Client: The site on this Enterococcaceae transcriptional regulator mixes charged side chains with aromatic and aliphatic ones. How does a nanobody cover the greasy parts while satisfying the charges beside them?

Target: MLSPEVKKIFEKYNGTLPTKIAVQHGINRETLRKAALRNDIEKVGRGIYLLHDAIEDDLFSTQAIYSRGIYSHETALMLYNYGTFSPFKHHMTFPQGYNSKVFKESKIKPTFVSKKYYDLGVTQVDTWFGNPVNVYDRERTVLDMLVSPTALAFTLEEMWRDYLDDDEKDLDMLKKYARLLNREYALEGIDVIGIK

Starting nanobody: QVQLVESGGGLVQAGGSLRLSCAASGRTDIIRGMGWFRQAPGKEREFVAAITLAAGDTYYADSVKGRFTISRDNAKNTVYLQMNSLKPEDTAVYYCAAIRIVFDLSDPDEYDYWGQGTQVTVSS

Here is the predicted structure of the unmutated complex.
């Protein structure tokens, strides 16, 4: 039987508990291992435990493992409910110098940026399951998508439609980010469409 | 619309330690980073350390690397500066600052909100 203290921590994270986070709450790694052996909880990946009957919060557990990754591009679009695309891999942005070998055969599509640009626009949003994840804000996401070599035209059209309809948008911040990232050129052709 | 209150300053002997705190209140949802600056008499305000509130990335001036550690609380509205191996040249008024747009955390002109400062004095 799962102790009340351990169960409370699982419930705090809506049923998905990475070992790294459990340790931060004072839970011994052996406690989780033994609980999984007793079938009080399920081990669903290296360092990831799940309450029975819970659905894994994959974005939350993935970022706990890849803690330097910021959700970006199509994955950020999904988190903001922009468009209809559901990416097969989690798009995450890392600082340059991060060991790229960790992504071989992973569910991560990595992008690497210089430290100068890495922190611009980082915020938190809740996953569908209610856990906070680090993601680029709406304006950084728009600019990242506009210069992405793999972004589909259809995805960009849906992104613009939904961004411009979003009451949380900040066009002045978009322009400032474009200047700071040296991406003002990416906005010129799109403003001509006259969605204003 | 953000207020910053520093605490933890004081007098300490060289080689000693102090821990500064900065509590943010008000519209804390709009700040994305917090930092510490210091100003000695007759000198310009200089960067000490900064932390991004969402990702927790830390930045340090070369003069304090390895001696000072910046951290944040779980609610991300209080930051701490642990100052170890203090030297007389660390004597200054230490200011907490908050930034809305994280681009150059070492530039004081990029910071939107400032605390009143707390005195740190390191005796030889």
């Amino acid at each position: 039987m799962l102790s009340p203290e351990v169960k409370k921590i699982f419930e705090k994270y809506n049923g998905t508990l990475p070992t790294k986070i459990a340790v931060q709450h004072g839970i011994n790694r052996e406690t989780l291992r033994k609980a999984a052996l007793r079938n009080d909880i399920e081990k669903v990946g290296r360092g990831i435990y799940l309450l029975h009957d819970a659905i894994e919060d994959d974005l939350f557990s993935t970022q706990a493992i890849y803690s330097r990754g910021i959700y970006s591009h199509e994955t950020a679009l999904m988190l903001y409910n922009y468009g209809t695309f559901s990416p097969f891999k989690h798009h995450m942005t890392f600082p340059q110098g991060y060991n790229s070998k960790v992504f071989k055969e992973s569910k991560i599509k990595p992008t690497f940026v210089s430290k100068k640009y890495y922190d611009l626009g980082v915020t938190q949003v809740d996953t569908w399951f209610g856990n906070p994840v680090n993601v680029y804000d709406r304006e950084r996401t728009v600019l990242d998508m506009l210069v992405s070599p793999t972004a589909l035209a259809f995805t960009l059209e849906e992104m613009w439609r939904d961004y411009l309809d979003d009451d949380e948008k900040d066009l002045d911040m978009l322009k400032k980010y474009a200047r700071l990232l040296n991406r003002e050129y990416a906005l010129e052709g799109i403003d001509v469409i006259g969605i204003k | 619309q953000v207020q910053l209150v520093e605490s933890g300053g004081g007098l300490v002997q060289a080689g000693g330690s102090l821990r500064l705190s900065c509590a943010a209140s008000g519209r804390t949802d709009i700040i994305r980073g917090m930092g510490w600056f210091r100003q000695a008499p007759g000198k310009e305000r200089e960067f000490v350390a900064a932390i991004t509130l969402a990702a927790g990335d830390t930045y340090y001036a070369d003069s304090v690397k390895g001696r000072f550690t910046i951290s944040r609380d779980n609610a991300k509205n209080t930051v701490y500066l642990q100052m170890n191996s203090l030297k007389p040249e660390d004597t200054a008024v230490y200011y907490c600052a908050a930034i809305r747009i994280v681009f150059d955390l070492s530039d004081p002109d990029e910071y939107d909100y400032w605390g009143q400062g707390t005195q740190v004095t390191v005796s030889s």

Consultant: We can take it one variant at a time, comparing each with the reference, the best design so far. All structures and binding outcomes here are computed predictions, not assay measurements. Numbering is sequential along each chain, with no antibody scheme.

Client: Take Arg32Lys/Val102Ile. The nanobody's Arg32, in CDR1, lies against target Thr123 and forms a salt bridge with Asp137. Its Val102, in CDR3, grazes target Asp119 and Leu120. Is that a predicted gain, a loss, or neutral?

Consultant: A large predicted loss, with no reliable pose. Lysine keeps the charge but may not reproduce arginine's broad hydrogen bonding to a carboxylate, though either mutation could be responsible.

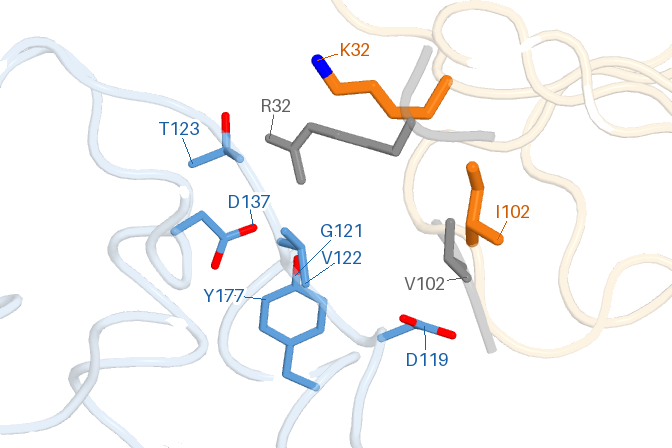
Arg32Lys/Val102Ile near target Asp119, Thr123 and Asp137, with old side chains gray, new ones orange and target residues blue. Dashes in these pictures mark polar contacts in a single prediction; some don't hold up in repeat predictions, and the text doesn't count them.

Client: Nanobody Phe103, in CDR3, rests on target Lys116, Tyr117 and Leu180. Can Arg32Thr/Phe103Trp out-bind the reference?

Consultant: No, it is predicted to fall far short, and its placement is uncertain. Threonine cannot make the salt bridge, and tryptophan may be too bulky for phenylalanine's spot.

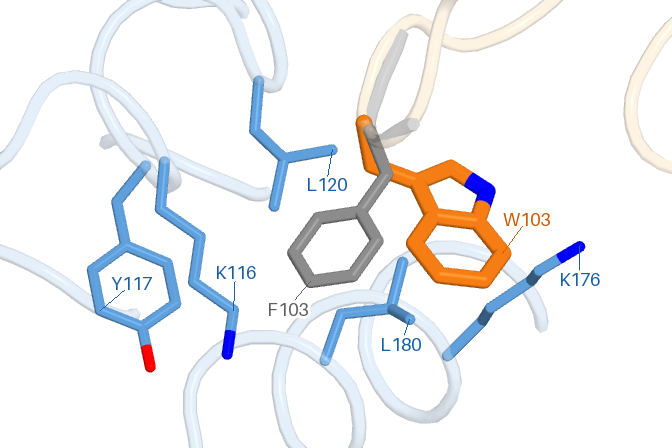
Phe103Trp, laid onto the reference pose, beside target Lys116, Tyr117 and Leu180.

Client: Evaluate Ile31Thr/Val102Leu: better binder, worse, or equivalent? Ile31, in CDR1, has no lasting target contact, and Val102 only that glancing one.

Consultant: A better binder in the prediction, and the new reference. Leu102 packs against target Asp119, while Thr31 makes no steady contact. Nanobody Thr52 loses its contact with Asp119, and Ala54 its contact with Val122. Leucine's longer reach may help, but so might removing a hydrophobic side chain at 31.

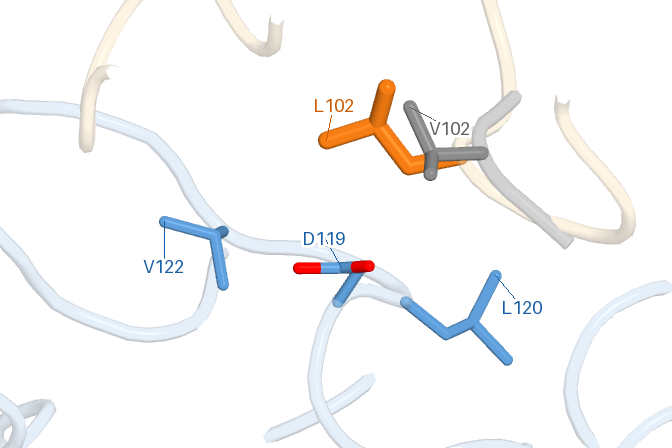
Val102Leu beside target Asp119, Leu120 and Val122.

Client: Tyr59, in CDR2, hydrogen-bonds to target Asp119 and leans on it, and Leu102 touches the same residue. How would you label Tyr59Trp/Leu102Tyr?

Consultant: As a large predicted loss, with no dependable binding mode. The tyrosine hydroxyl at 59 is gone, and two enlarged side chains may crowd the aspartate.

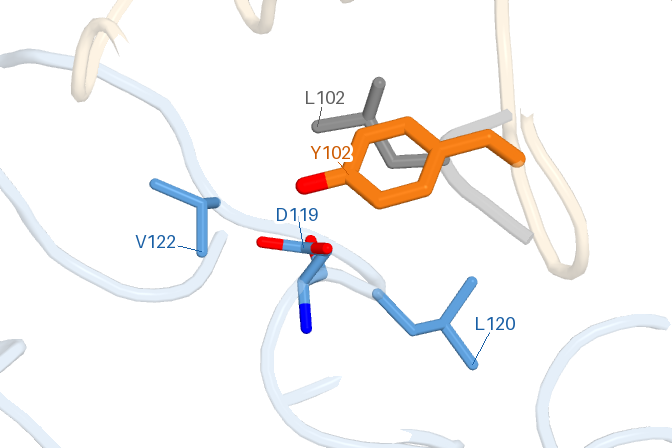
Leu102Tyr, laid onto the reference pose, beside target Asp119, Leu120 and Val122.

Client: Can Ala55Arg/Leu102Val beat the reference? Ala55, in CDR2, just brushes target Val122 and Asn134, and Leu102 sits on Asp119.

Consultant: No, it is predicted to do far worse, and no clear pose emerges. The starting design accommodates valine at 102, so suspicion falls on arginine, which would bring positive charge to a largely nonpolar patch near target Arg68.

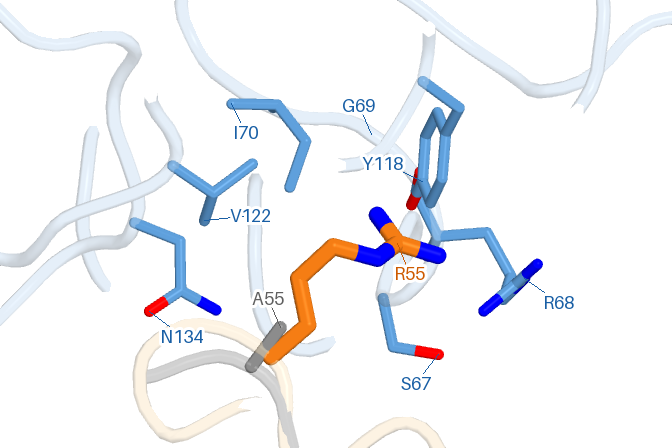
Ala55Arg, laid onto the reference pose, among target Arg68, Ile70, Tyr118, Val122 and Asn134.

Client: In CDR2, Asp57 forms a salt bridge with target Arg68 but sits near the like charge of Asp119. In CDR3, Ile101 contacts target Met173 and Lys176. Is Asp57Ile/Ile101Tyr better, worse, or equivalent?

Consultant: About equivalent in predicted binding, so the reference stays. Ile57 meets target Val122, as do nanobody Thr52 and Ala55. Tyr101 lies against Lys176, Tyr177 and Leu180, and nanobody Asp104 reaches Lys116. New packing and relief from repulsion may offset the lost salt bridge.

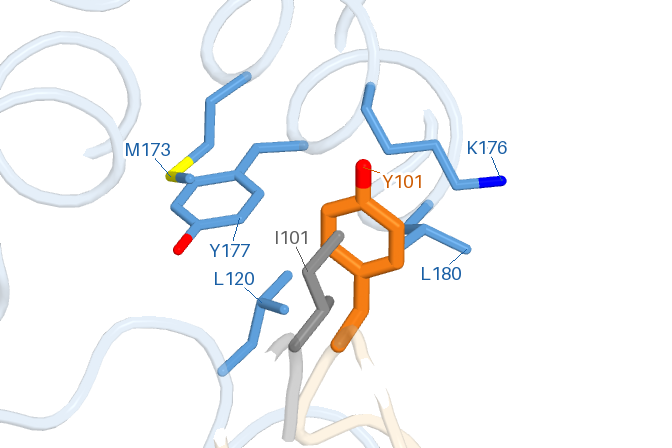
Ile101Tyr beside target Met173, Lys176, Tyr177 and Leu180.

Client: Ile101Asn/Phe103Leu changes the residue on target Met173 and Lys176, and the ring on Lys116, Tyr117 and Leu180. Gain, loss, or neutral?

Consultant: A heavy predicted loss, without a trustworthy pose. A polar amide may suit that helical surface poorly, and leucine lacks phenylalanine's flat face. Their effects cannot be separated here.

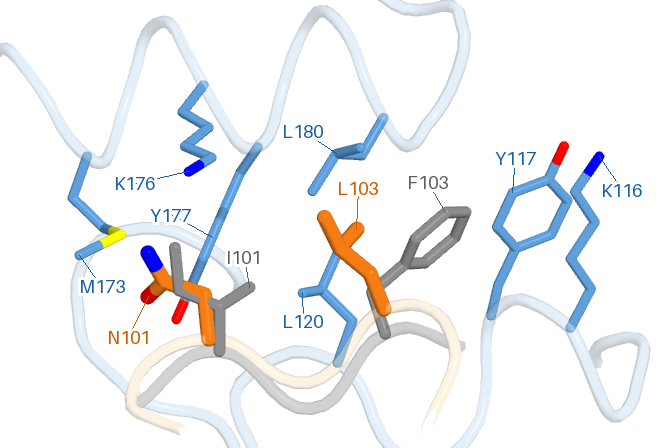
Ile101Asn/Phe103Leu, laid onto the reference pose, near target Tyr117, Met173, Lys176 and Leu180.

Client: Can Ile101Val/Phe103Gly, at those same contacts, out-bind the reference?

Consultant: No, its predicted binding is far weaker and its position unresolved. Valine is a modest trim, whereas glycine removes the whole side chain and loosens the loop, making it the likelier cause.

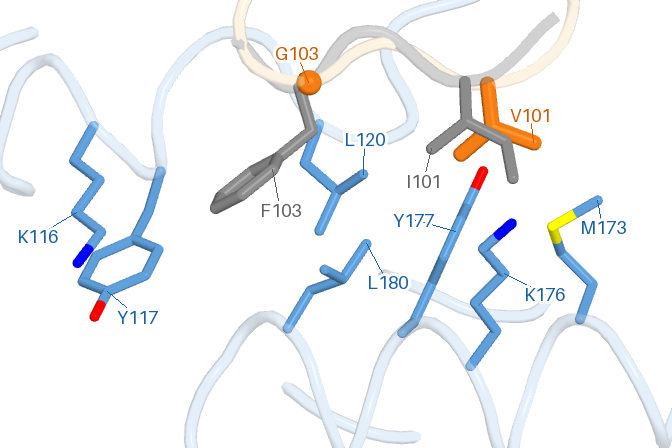
Ile101Val/Phe103Gly, laid onto the reference pose, near target Lys116, Tyr117, Lys176 and Leu180.

Client: Evaluate Ala54Tyr/Phe103Leu. Ala54, in CDR2, touches target Thr123, and Phe103 covers Lys116, Tyr117 and Leu180.

Consultant: A much worse binder by prediction, with no settled pose. Tyrosine may not fit where a methyl group meets the target's strand, and the ring at 103 is missing too.

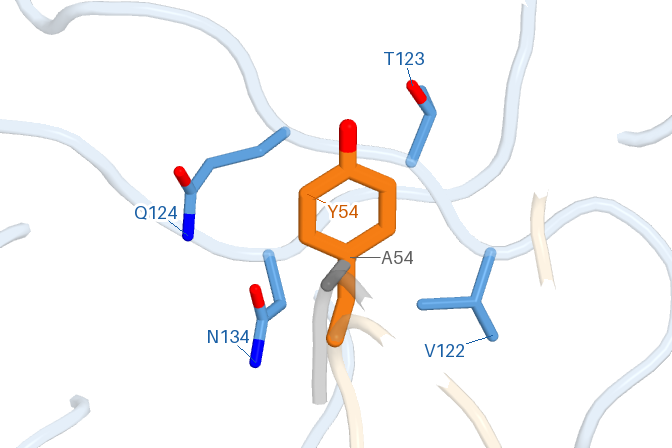
Ala54Tyr beside target Val122, Thr123, Gln124 and Asn134.

Client: What label does Arg32Lys/Phe103Val get? It alters the partner of target Asp137 and the ring against Tyr117.

Consultant: A large predicted loss, again with uncertain placement. Valine probably cannot span the surface that phenylalanine covers. Both variants with Lys32 fare badly, though neither tests it alone.

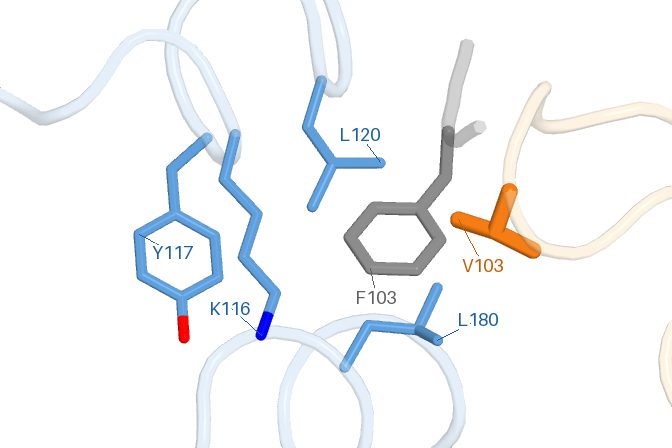
Phe103Val beside target Lys116, Tyr117, Leu120 and Leu180.

Client: Tyr59 hydrogen-bonds to target Asp119, and Arg100, in CDR3, skims target Met173. Can Tyr59Asn/Arg100Tyr outdo the reference?

Consultant: No, it is predicted to trail far behind, with no convincing pose. Asparagine can donate a hydrogen bond but is probably too short to reach. Removing the charge at 100 may also matter.

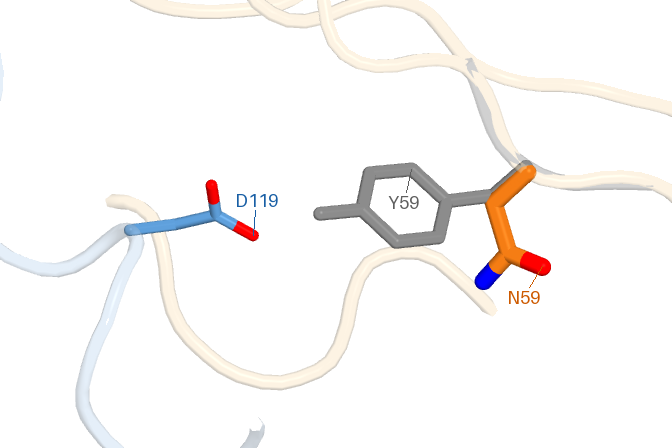
Tyr59Asn, laid onto the reference pose, beside target Asp119.

Client: Is Ala55Leu/Ile101Ala better, worse, or equivalent? Ala55 hardly reaches target Val122 and Asn134, while Ile101 rests on Met173 and Lys176.

Consultant: A far better predicted binder, and it becomes the reference. Leu55 nestles against target Ile70, Tyr118, Val122 and Asn134, and nanobody Ala54 regains Val122. Ala101 keeps contact with Lys176, while nanobody Arg100 now packs against Met173 and forms a salt bridge with Asp170. Leucine plausibly fills a nonpolar patch that arginine would not suit, and alanine may let Arg100 move closer. Neither can take sole credit.

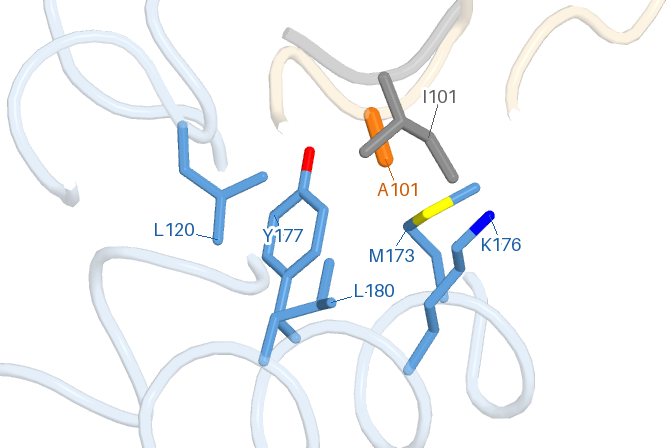
Ile101Ala beside target Met173, Lys176, Tyr177 and Leu180.

Client: Arg32 contacts target Thr123 and Asp137, and Thr52, in CDR2, grazes Asp119. Is Arg32Met/Thr52Lys a gain, a loss, or neutral?

Consultant: A large predicted loss, with no reliable pose. Methionine offers length but no charge for Asp137. Lysine might pair with Asp119 in principle, but may lack room there.

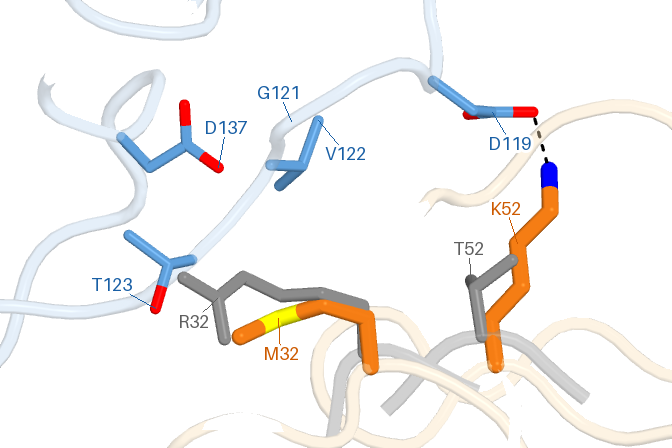
Arg32Met/Thr52Lys near target Asp119, Val122, Thr123 and Asp137.

Client: Ala54 now touches target Val122 and Thr123, and Phe103 still lies on Lys116, Tyr117 and Leu180. Can Ala54Val/Phe103Leu out-bind the reference?

Consultant: No, it is predicted to fall short, though it holds a pose. Leu103 touches the same residues as the ring, and Val54 adds Gln124. Nanobody Arg32 trades its Thr123 contact for a hydrogen bond to the Val122 backbone, and Leu55 loses Asn134. Valine may nudge its neighbors aside, or leucine may fit less closely than phenylalanine.

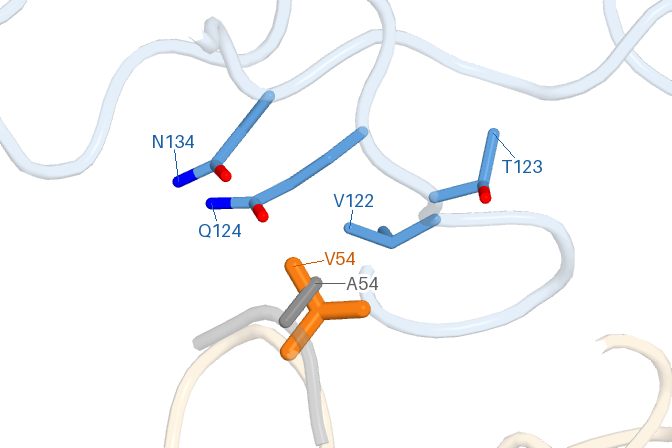
Ala54Val beside target Val122, Thr123, Gln124 and Asn134.

Client: Evaluate Leu102Ile/Asp109Ser. Leu102 lies against target Asp119, and Asp109, in CDR3, has no persistent target contact.

Consultant: A better predicted binder, so it takes over as the reference. Ile102 still packs against Asp119, Ser109 makes no steady contact, and nanobody Glu110 loses a salt bridge with target Lys176. The contacts do not explain the gain. Since Ile102 is tolerated here, Lys32 looks the likelier problem in Arg32Lys/Val102Ile.

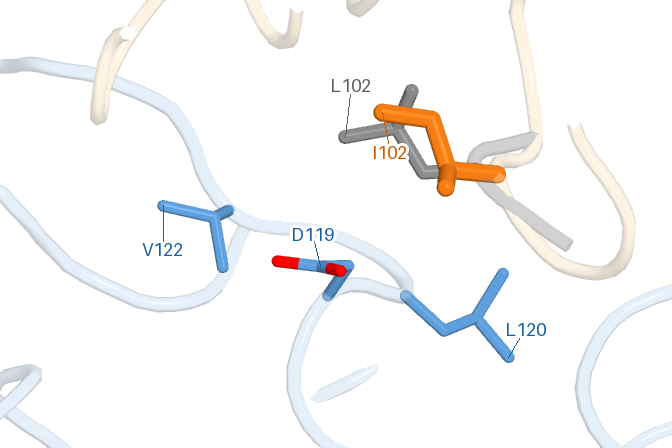
Leu102Ile beside target Asp119, Leu120 and Val122.

Client: Which design comes out best overall?

Consultant: That one, carrying Ile31Thr/Ala55Leu/Ile101Ala/Val102Ile/Asp109Ser relative to the start. It is predicted to bind far better than the starting nanobody, and its interface is modelled with confidence.

Final nanobody: QVQLVESGGGLVQAGGSLRLSCAASGRTDITRGMGWFRQAPGKEREFVAAITLALGDTYYADSVKGRFTISRDNAKNTVYLQMNSLKPEDTAVYYCAAIRAIFDLSDPSEYDYWGQGTQVTVSS

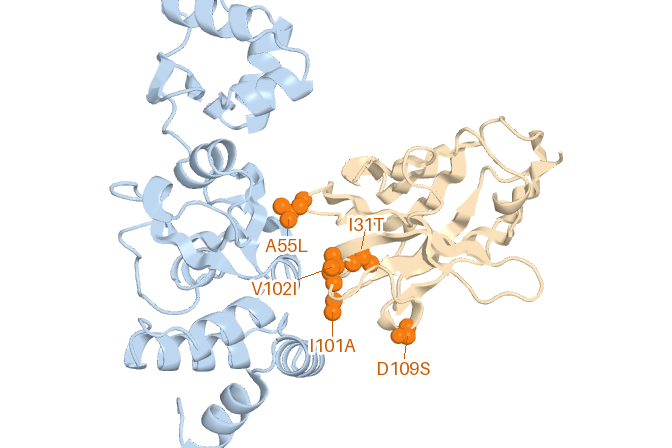
The whole final complex, with the target pale blue, the nanobody pale orange and side chains that differ from the start as orange spheres.

Client: So what does this target want from a binder?

Consultant: The predictions favor nonpolar packing flanked by well-placed polar partners. For packing, that means leucine at nanobody position 55 against target Ile70, Tyr118 and Val122, phenylalanine at 103 against Lys116, Tyr117 and Leu180, and isoleucine or leucine at 102. Alanine suits 54, and also suits 101 alongside Leu55.

Among polar contacts, they favor Arg32 for target Asp137, Tyr59 for Asp119 and Arg100 for Asp170. Asp57 pairs with target Arg68, but appears negotiable.

They disfavor replacing Arg32, Tyr59 or Phe103, adding positive charge at 52 or 55, enlarging 54, and placing tyrosine at 102. Every variant pairs two mutations, so each single-position preference remains an inference.